Mutations in a minibinder against region 4 of a Streptomyces sigma-70

The surface the binder covers on its target, region 4 of a Streptomyces sigma-70, includes a loop of isoleucine, threonine and proline, nearby helices bearing aromatic and charged side chains, and a helix and loop toward the C-terminus. The binder is a helical protein of 79 residues. All structures here are modelled, and each effect on binding is a computed judgment of the modelled interface, not a measurement.

Target sequence: MPDHTHTASASASASANSYETWEALQPITRPGEVPITTPIAWMENRRGDHSLALLLCRNDPHRHGPTDALACLALGEAIRTELGHYRGSLVHDARRRGASWQQIADALDTDVPTVQQLLRDWADGQHRLYQAEPVTGRLGLSTAEHQAVLALIPDH

Starting binder sequence: MTEKEELLRQFKPVIDIGVLHPEKAAELIKENYEILVEKGKSEEVIRLFFKVVYNALKKYKEVKEDPEVKRLKKKYLEN

This is the structural model for those sequences.
Amino acid sequence: MPDHTHTASASASASANSYETWEALQPITRPGEVPITTPIAWMENRRGDHSLALLLCRNDPHRHGPTDALACLALGEAIRTELGHYRGSLVHDARRRGASWQQIADALDTDVPTVQQLLRDWADGQHRLYQAEPVTGRLGLSTAEHQAVLALIPDH
Amino acid sequence: MTEKEELLRQFKPVIDIGVLHPEKAAELIKENYEILVEKGKSEEVIRLFFKVVYNALKKYKEVKEDPEVKRLKKKYLEN
């Protein structure tokens, strides 16, 4: 099958994807090649396929080029990045549901100031999304909602 | 990150959950649609929601065959 590798270079993570489109987009050896709406579960399944290929060839590493290993690294980094994008909104949810700052810090294996900064960064980003009217259709946090979220942080 | 990318990320959790729980995917689509309507989002935003979310979840029988999802697909993706 000739060359499906140039799909990512022209439009870089811009398009909505079906599973069929995802299956054809191979190999992925840089995290930026993963389309932005790709489900994490699809990335992990593919990473697992590459890991299996590496395991099956572990006794003869010279028979494989580096592509399976690079794909594992790239998909792993894409997954890490995507999970990171969820952290701020989850900090917000946890606070609204009564979790203490220390409980949230423990859940992230970090400290309270870092957790509070994650919430601030998320809220600021959501407010910028709201302000970008032509594209977003007023998603994100209004000025009042933004201030309400920041008010959850002591001495914000 | 561009404003368009941030918009798409707002819909990403619905996709991620729907893939893990296909038996609930049609319900998730309908519930999130109702939230967008209740919050007064533009038709452009609602069309983008369907374009992104339906395309990711359409292979599941529970999504393809749900009568309300079919109606919404016709309204927003087929004009």

Each variant is made from the working design, the best so far, and compared with it. Mutations are always in the binder, and target residues are identified as such.

The first variant carries N55Q in helix 3, where the asparagine only grazes target N17 and S18. The predicted effect is neutral, and the starting design stays in place. The longer glutamine still just brushes target N17, so this position probably contributes little.

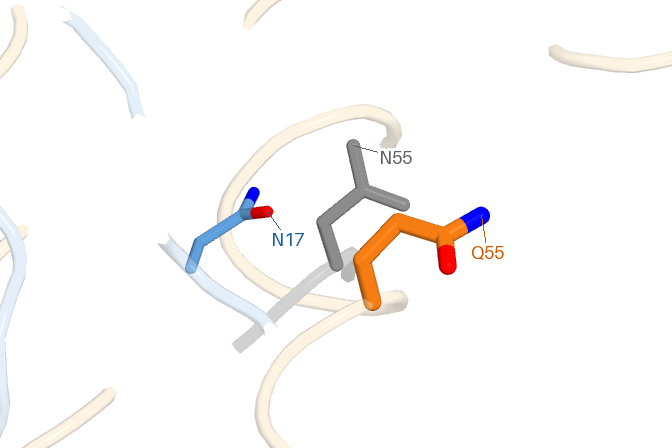
N55Q near target N17, with the old side chain in gray, the new one in orange and the target in blue. In every panel, a dashed line is a polar contact in that particular model; some don't hold up in repeat predictions, and the text doesn't count them.

The next variant combines E5V, K12F and Y60F. In helix 1, E5 rests on target I36, while K12 lies against target T37 and T38, hydrogen bonds to the T38 backbone and forms a salt bridge with target E82. Y60 has no steady contact. The set is predicted to be very harmful and is dropped. No reliable bound arrangement emerges. Phenylalanine cannot make the lysine's polar bonds, which makes K12F a plausible cause, though it is not tested alone.

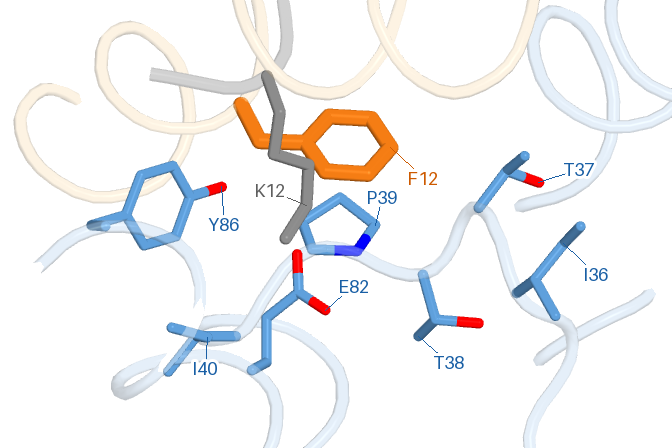
K12F with target I36, T37, T38, P39, I40, E82 and Y86.

M1A, E3M and N55D come together. M1 skims target H85, E3 sits against target A132, and N55 grazes target N17 and S18. They are predicted to be harmless but bring no gain, and are not kept. A1 has no steady contact, M3 reaches target E133 and L139, and D55 remains marginal, again suggesting a tolerant position.

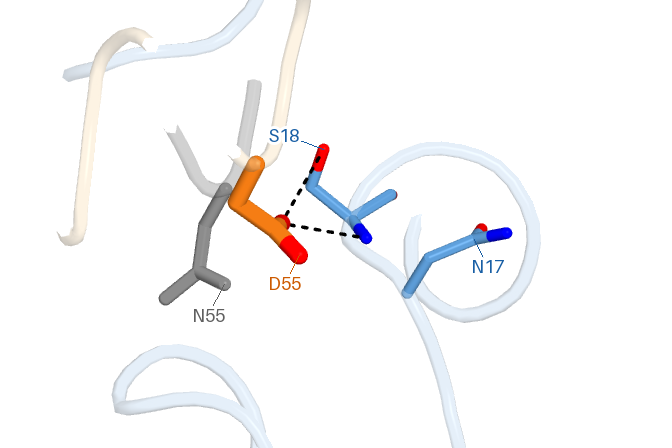
N55D beside target N17 and S18.

I15V shortens a helix 1 side chain that lies on target P39. The predicted effect is neutral, so isoleucine stays. Valine reaches the same proline, and the extra carbon is apparently dispensable.

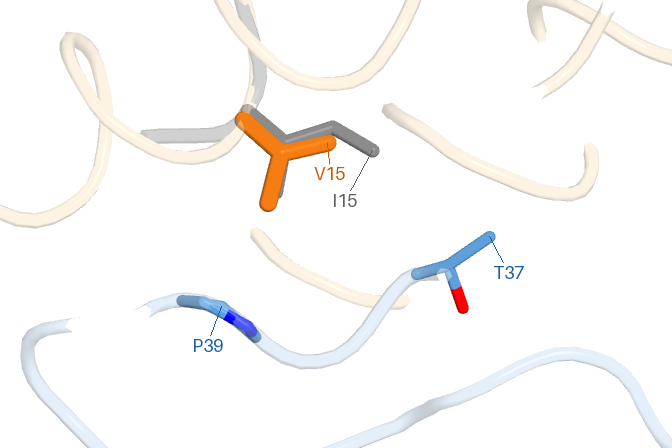
I15V with target T37 and P39.

Another variant joins E3I, K41A and E65N. E3 contacts target A132, and E65 has no steady partner. K41, in a loop, lies along target R138 and L139 and hydrogen bonds to the R138 backbone. The combination is predicted to be helpful and becomes the working design. I3 keeps the contact with target A132, A41 only brushes target T136 to R138, and N65 stays off the interface. Binder E6 gains a salt bridge with target R128, binder L7 shifts from target L139 to L129, and binder K39 settles on target L139. A nonpolar residue beside an alanine and less positive charge beside an arginine could both help, but no mutation can be credited separately.

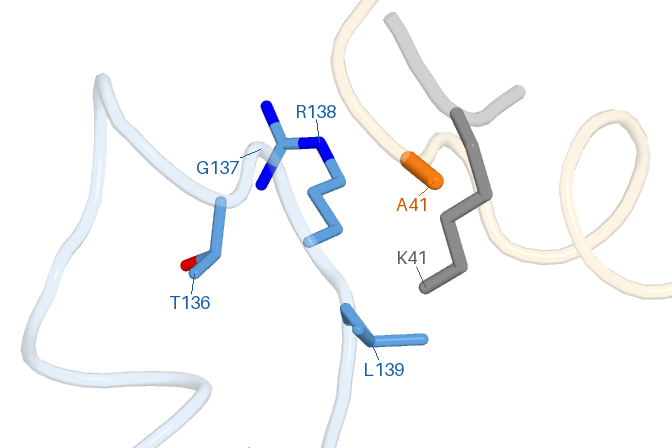
K41A with target T136, G137, R138 and L139.

L20I alters a leucine in faint contact with target A41. It is predicted to be harmless, with no benefit, and is set aside. Isoleucine has no steady target contact, so the original touch probably matters little.

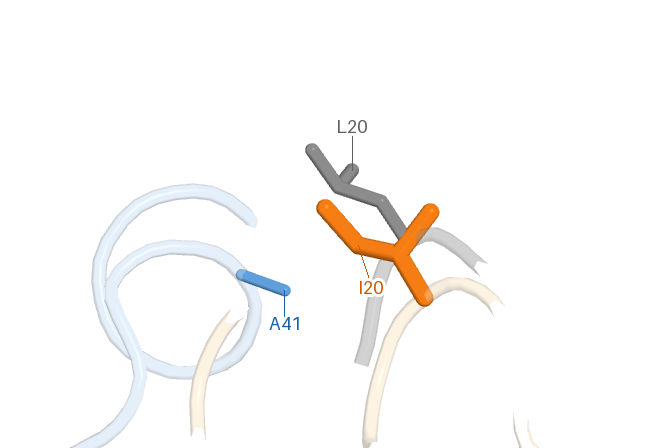
L20I near target A41.

R9N replaces a helix 1 arginine that lies against target I36 and H85, hydrogen bonds to H85 and pairs with target E82. The predicted effect is neutral, and arginine is retained. Asparagine keeps only the packing against target H85. The lost salt bridge thus seems dispensable, perhaps because binder K12 also lies near target E82.

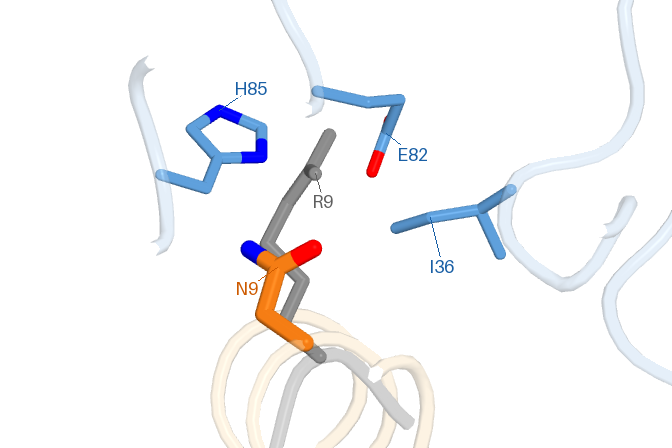
R9N with target I36, E82 and H85.

D16N removes the charge from a helix 1 aspartate that contacts target I40 and Y86, hydrogen bonding to the backbone of the former and to the tyrosine. This is predicted to be harmless, though no improvement, and is not adopted. Asparagine keeps the backbone bond and the packing on target I40, and trades target Y86 for a hydrogen bond to target E82. Size and hydrogen bonding appear to count for more here than charge.

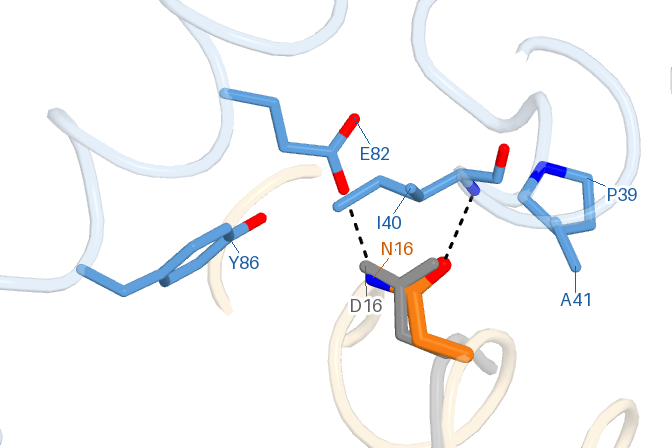
D16N with target P39, I40, A41, E82 and Y86.

S42R changes a loop serine that hydrogen bonds to the backbone of target V135 and T136 and rests on T136. The predicted effect is neutral, leaving the working design as it is. Arginine bonds to the backbone of target P134 and lies against P134 and G137, apparently exchanging one set of contacts for an equivalent one.

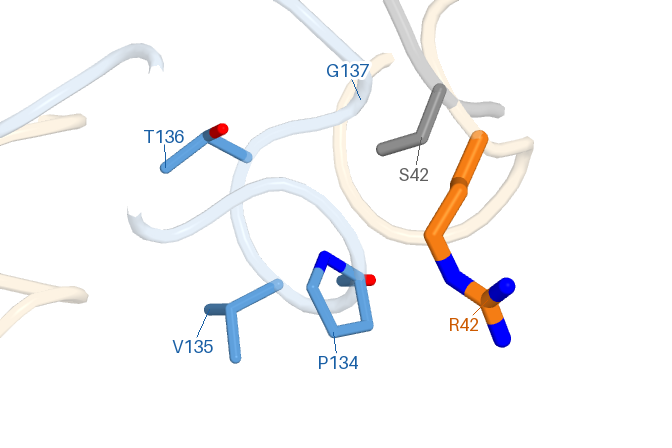
S42R with target P134, V135, T136 and G137.

K39G removes a helix 2 side chain that lies on target L139, hydrogen bonds to the target G140 backbone and pairs with target E145. The mutation is predicted to be harmless, without advantage, and lysine stays. Glycine scarcely reaches target R138 and L139, suggesting that the lysine's contacts add little overall.

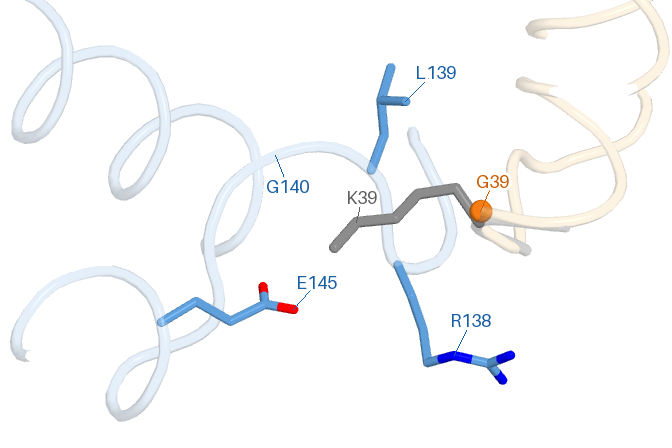
K39G with target R138, L139, G140 and E145.

Q10N shortens a helix 1 glutamine that hydrogen bonds to target Q126. The predicted effect is positive, and the mutation enters the working design. Asparagine keeps that bond, and binder E6 now rests against target G125. A shorter, less flexible amide may make the same bond at lower cost or let the helices sit closer, although the contacts change little.

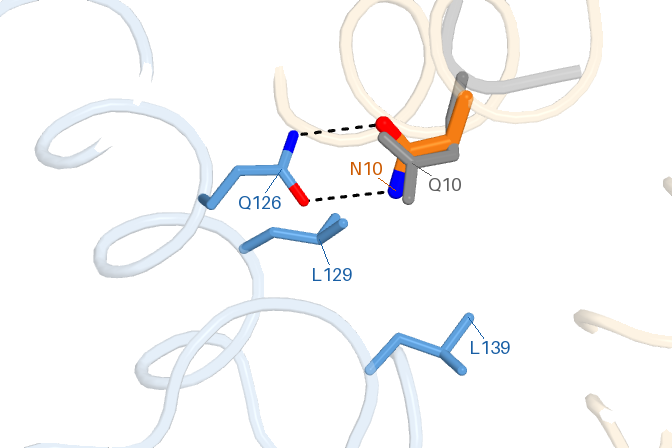
Q10N with target Q126, L129 and L139.

K4A, R9D and V45F are introduced together. K4 has no steady contact, R9 engages target I36, E82 and H85, and V45 in helix 3 touches target T136. The predicted effect is strongly negative, and all are discarded. A4 makes no steady contact, F45 lies on target L139, and D9 puts a negative charge near target E82. Since uncharged asparagine is tolerated at position 9, repulsion is a likelier cause than the missing salt bridge, though the bulky phenylalanine may contribute.

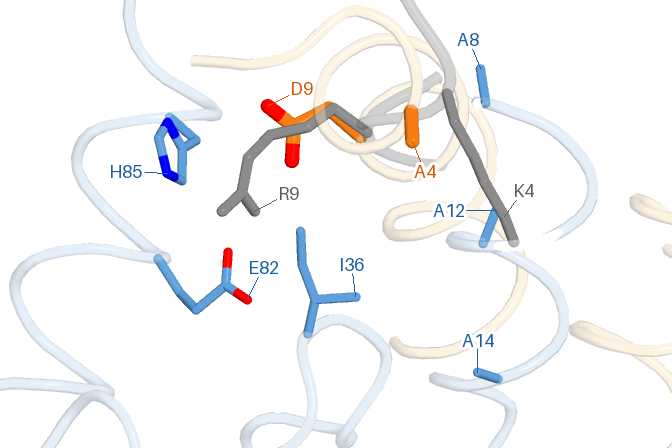
R9D and K4A with target A8, A12, A14, I36, E82 and H85.

D16P, V19L and E44L make up another variant. D16 hydrogen bonds to target Y86 and the target I40 backbone, V19 lies on target P39 and W42, and E44 grazes target V135. Together they are predicted to be very harmful, so none is kept. Both leucines retain their predecessors' contacts, but P16 has no steady partner. Proline lacks a polar side chain and may distort helix 1, making it the leading suspect, although V19L may also cost something.

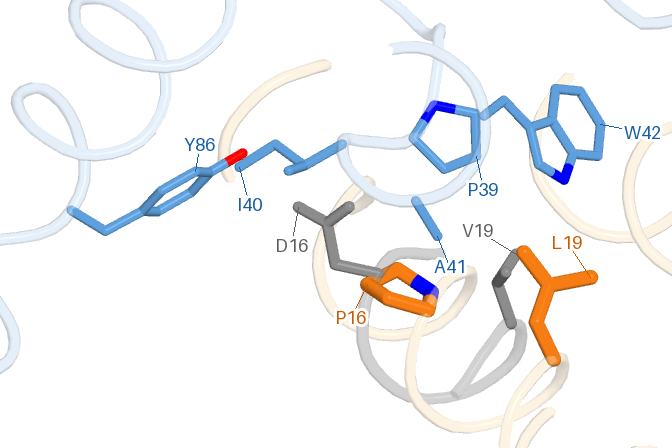
D16P and V19L with target P39, I40, A41, W42 and Y86.

K39Y puts an aromatic ring in place of the lysine lying on target L139. It is predicted to be harmful and is rejected. Tyrosine only skims target R138 and L139, and binder V19 loses contact with target W42. Glycine is tolerated with similarly faint contact, so the trouble may be accommodating the ring, though the contacts do not show this directly.

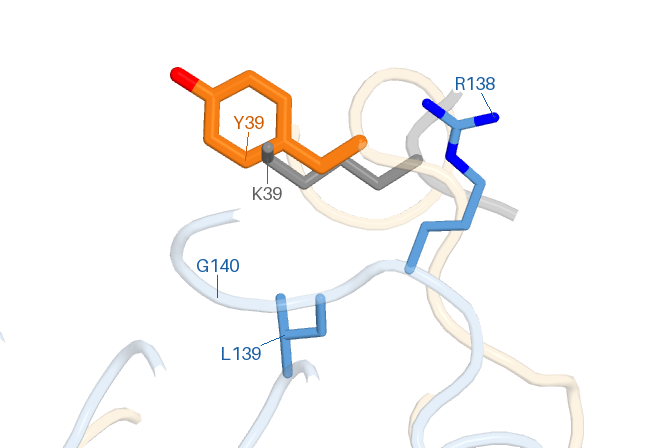
K39Y with target R138, L139 and G140.

D16W replaces the aspartate that rests on target I40 and bonds to its backbone and to target Y86. The predicted effect is strongly negative, and aspartate remains. Tryptophan lies against target I40, L83 and Y86 but loses the hydrogen bonds. Read alongside the asparagine and proline variants, this suggests that the site needs a small polar group bonded to the target I40 backbone, and that nonpolar contact is no substitute.

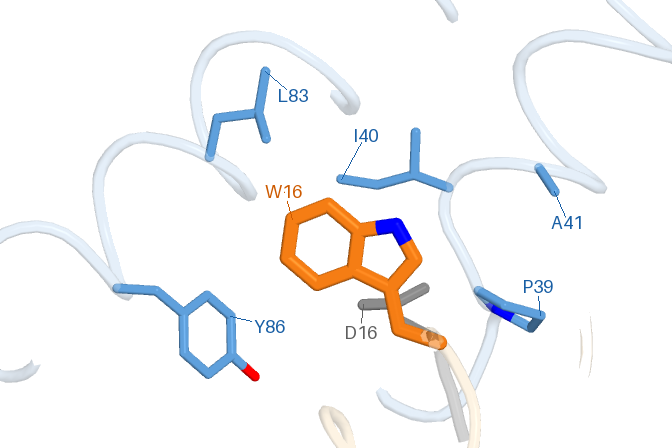
D16W with target P39, I40, A41, L83 and Y86.

K4E, P13D and G40E each introduce an acid. K4 has no steady partner, P13 rests on target Y86, and G40 lightly touches target G137 and R138. The combined predicted effect is neutral, and none is carried forward. D13 keeps the packing on target Y86 and adds a hydrogen bond to it through its own backbone. E4 has no steady contact and E40 remains marginal, with no salt bridge to target R138, which may explain the lack of gain.

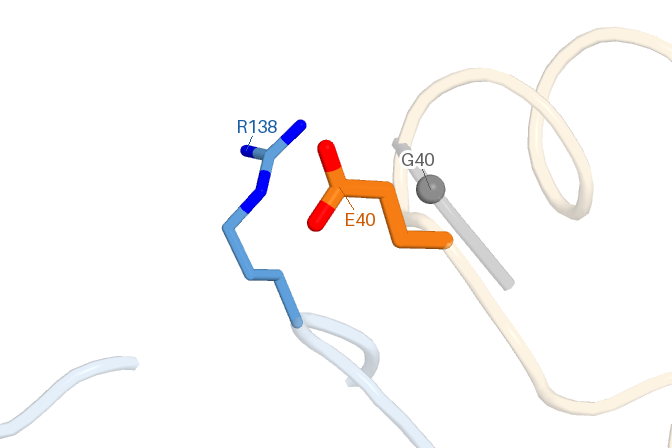
G40E near target R138.

A56I enlarges a helix 3 alanine whose only contact is a backbone-to-backbone hydrogen bond with target N17. The mutation is predicted to be helpful and joins the working design. In place of that bond, isoleucine packs against target T37, P39 and W42. It probably fills space over a largely nonpolar patch that alanine is too short to reach.

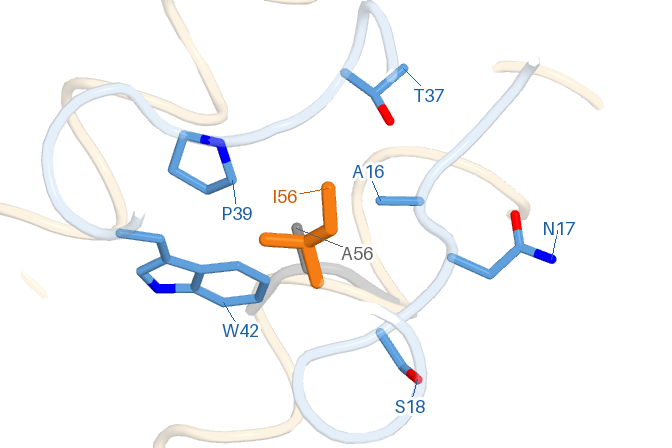
A56I with target A16, N17, S18, T37, P39 and W42.

V19I adds a carbon to the valine resting on target P39. The predicted effect is negative, so valine stays. Isoleucine reaches target W42 as well, but binder I56 loses target T37 and binder K59 loses target Y19. With positions 19 and 56 sharing one patch, the added bulk may push helix 3 out of place.

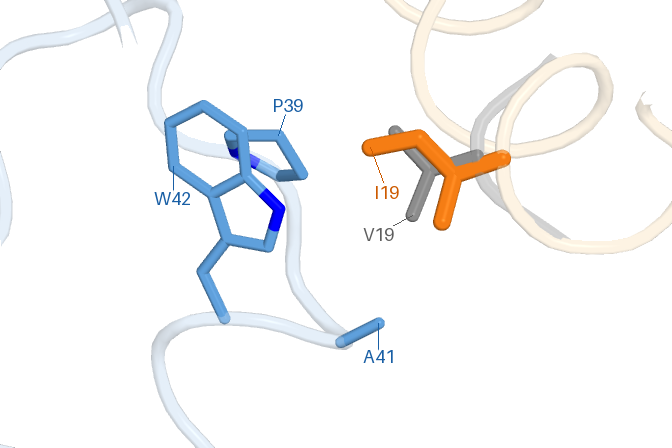
V19I with target P39, A41 and W42.

P13Y replaces the helix 1 proline lying against target Y86. It is predicted to be harmful and is not kept. Tyrosine still touches target Y86, but binder K39 loses its hold on target R138 and binder K59 leaves target Y19, while binder G40 and S42 gain backbone bonds. Since aspartate is tolerated here in a combined variant, the ring's size is a likelier cause than the loss of proline.

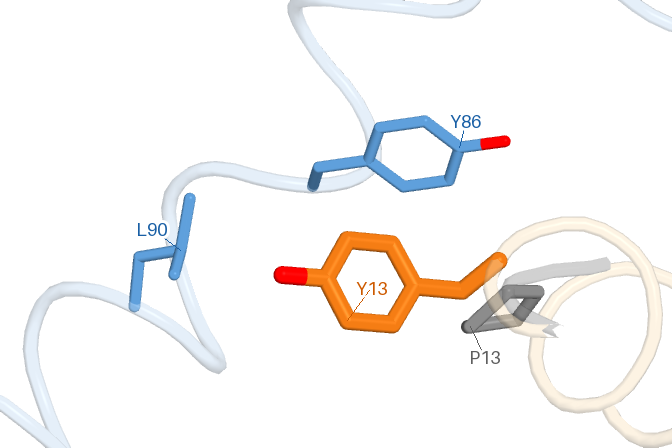
P13Y with target Y86 and L90.

The best design overall carries E3I, Q10N, K41A, A56I and E65N. Its modelled interface is confident, and its predicted binding is far better than that of the starting design.

Final binder sequence: MTIKEELLRNFKPVIDIGVLHPEKAAELIKENYEILVEKGASEEVIRLFFKVVYNILKKYKEVKNDPEVKRLKKKYLEN

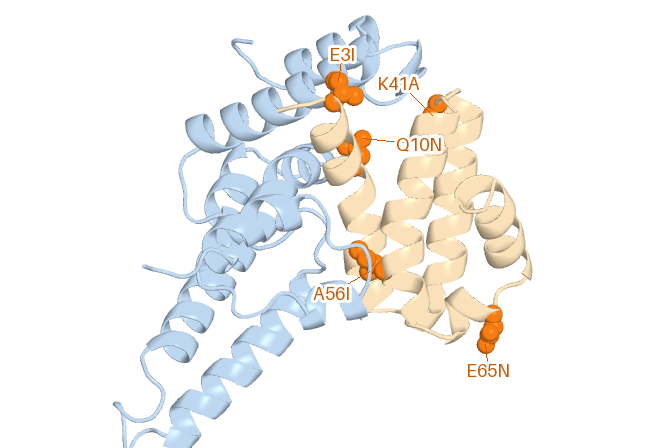
The final complex, with the target in pale blue, the binder in pale orange and side chains that differ from the start as orange spheres.

For this target, the predictions favor a binder whose first helix combines specific polar bonds with closely fitted nonpolar packing. Position 16 is best served by aspartate or asparagine bonded to the target I40 backbone, and position 10 by asparagine facing target Q126. Lysine at 12, bridging target T38 and E82, seems worth keeping, although it is only ever changed in combination. Around target T37, P39 and W42, the favored side chains are isoleucine at 56, valine at 19 and either at 15. Isoleucine at 3 and alanine at 41, facing target L129, A132 and L139, are favored as part of a set with N65. Positions 20, 42 and 55 appear tolerant. The predictions argue against large aromatic rings at 13, 16 and 39 and against extra bulk at 19. Less certainly, because the evidence comes from combined mutations, they disfavor phenylalanine at 12, proline at 16 and an acid at 9 beside target E82.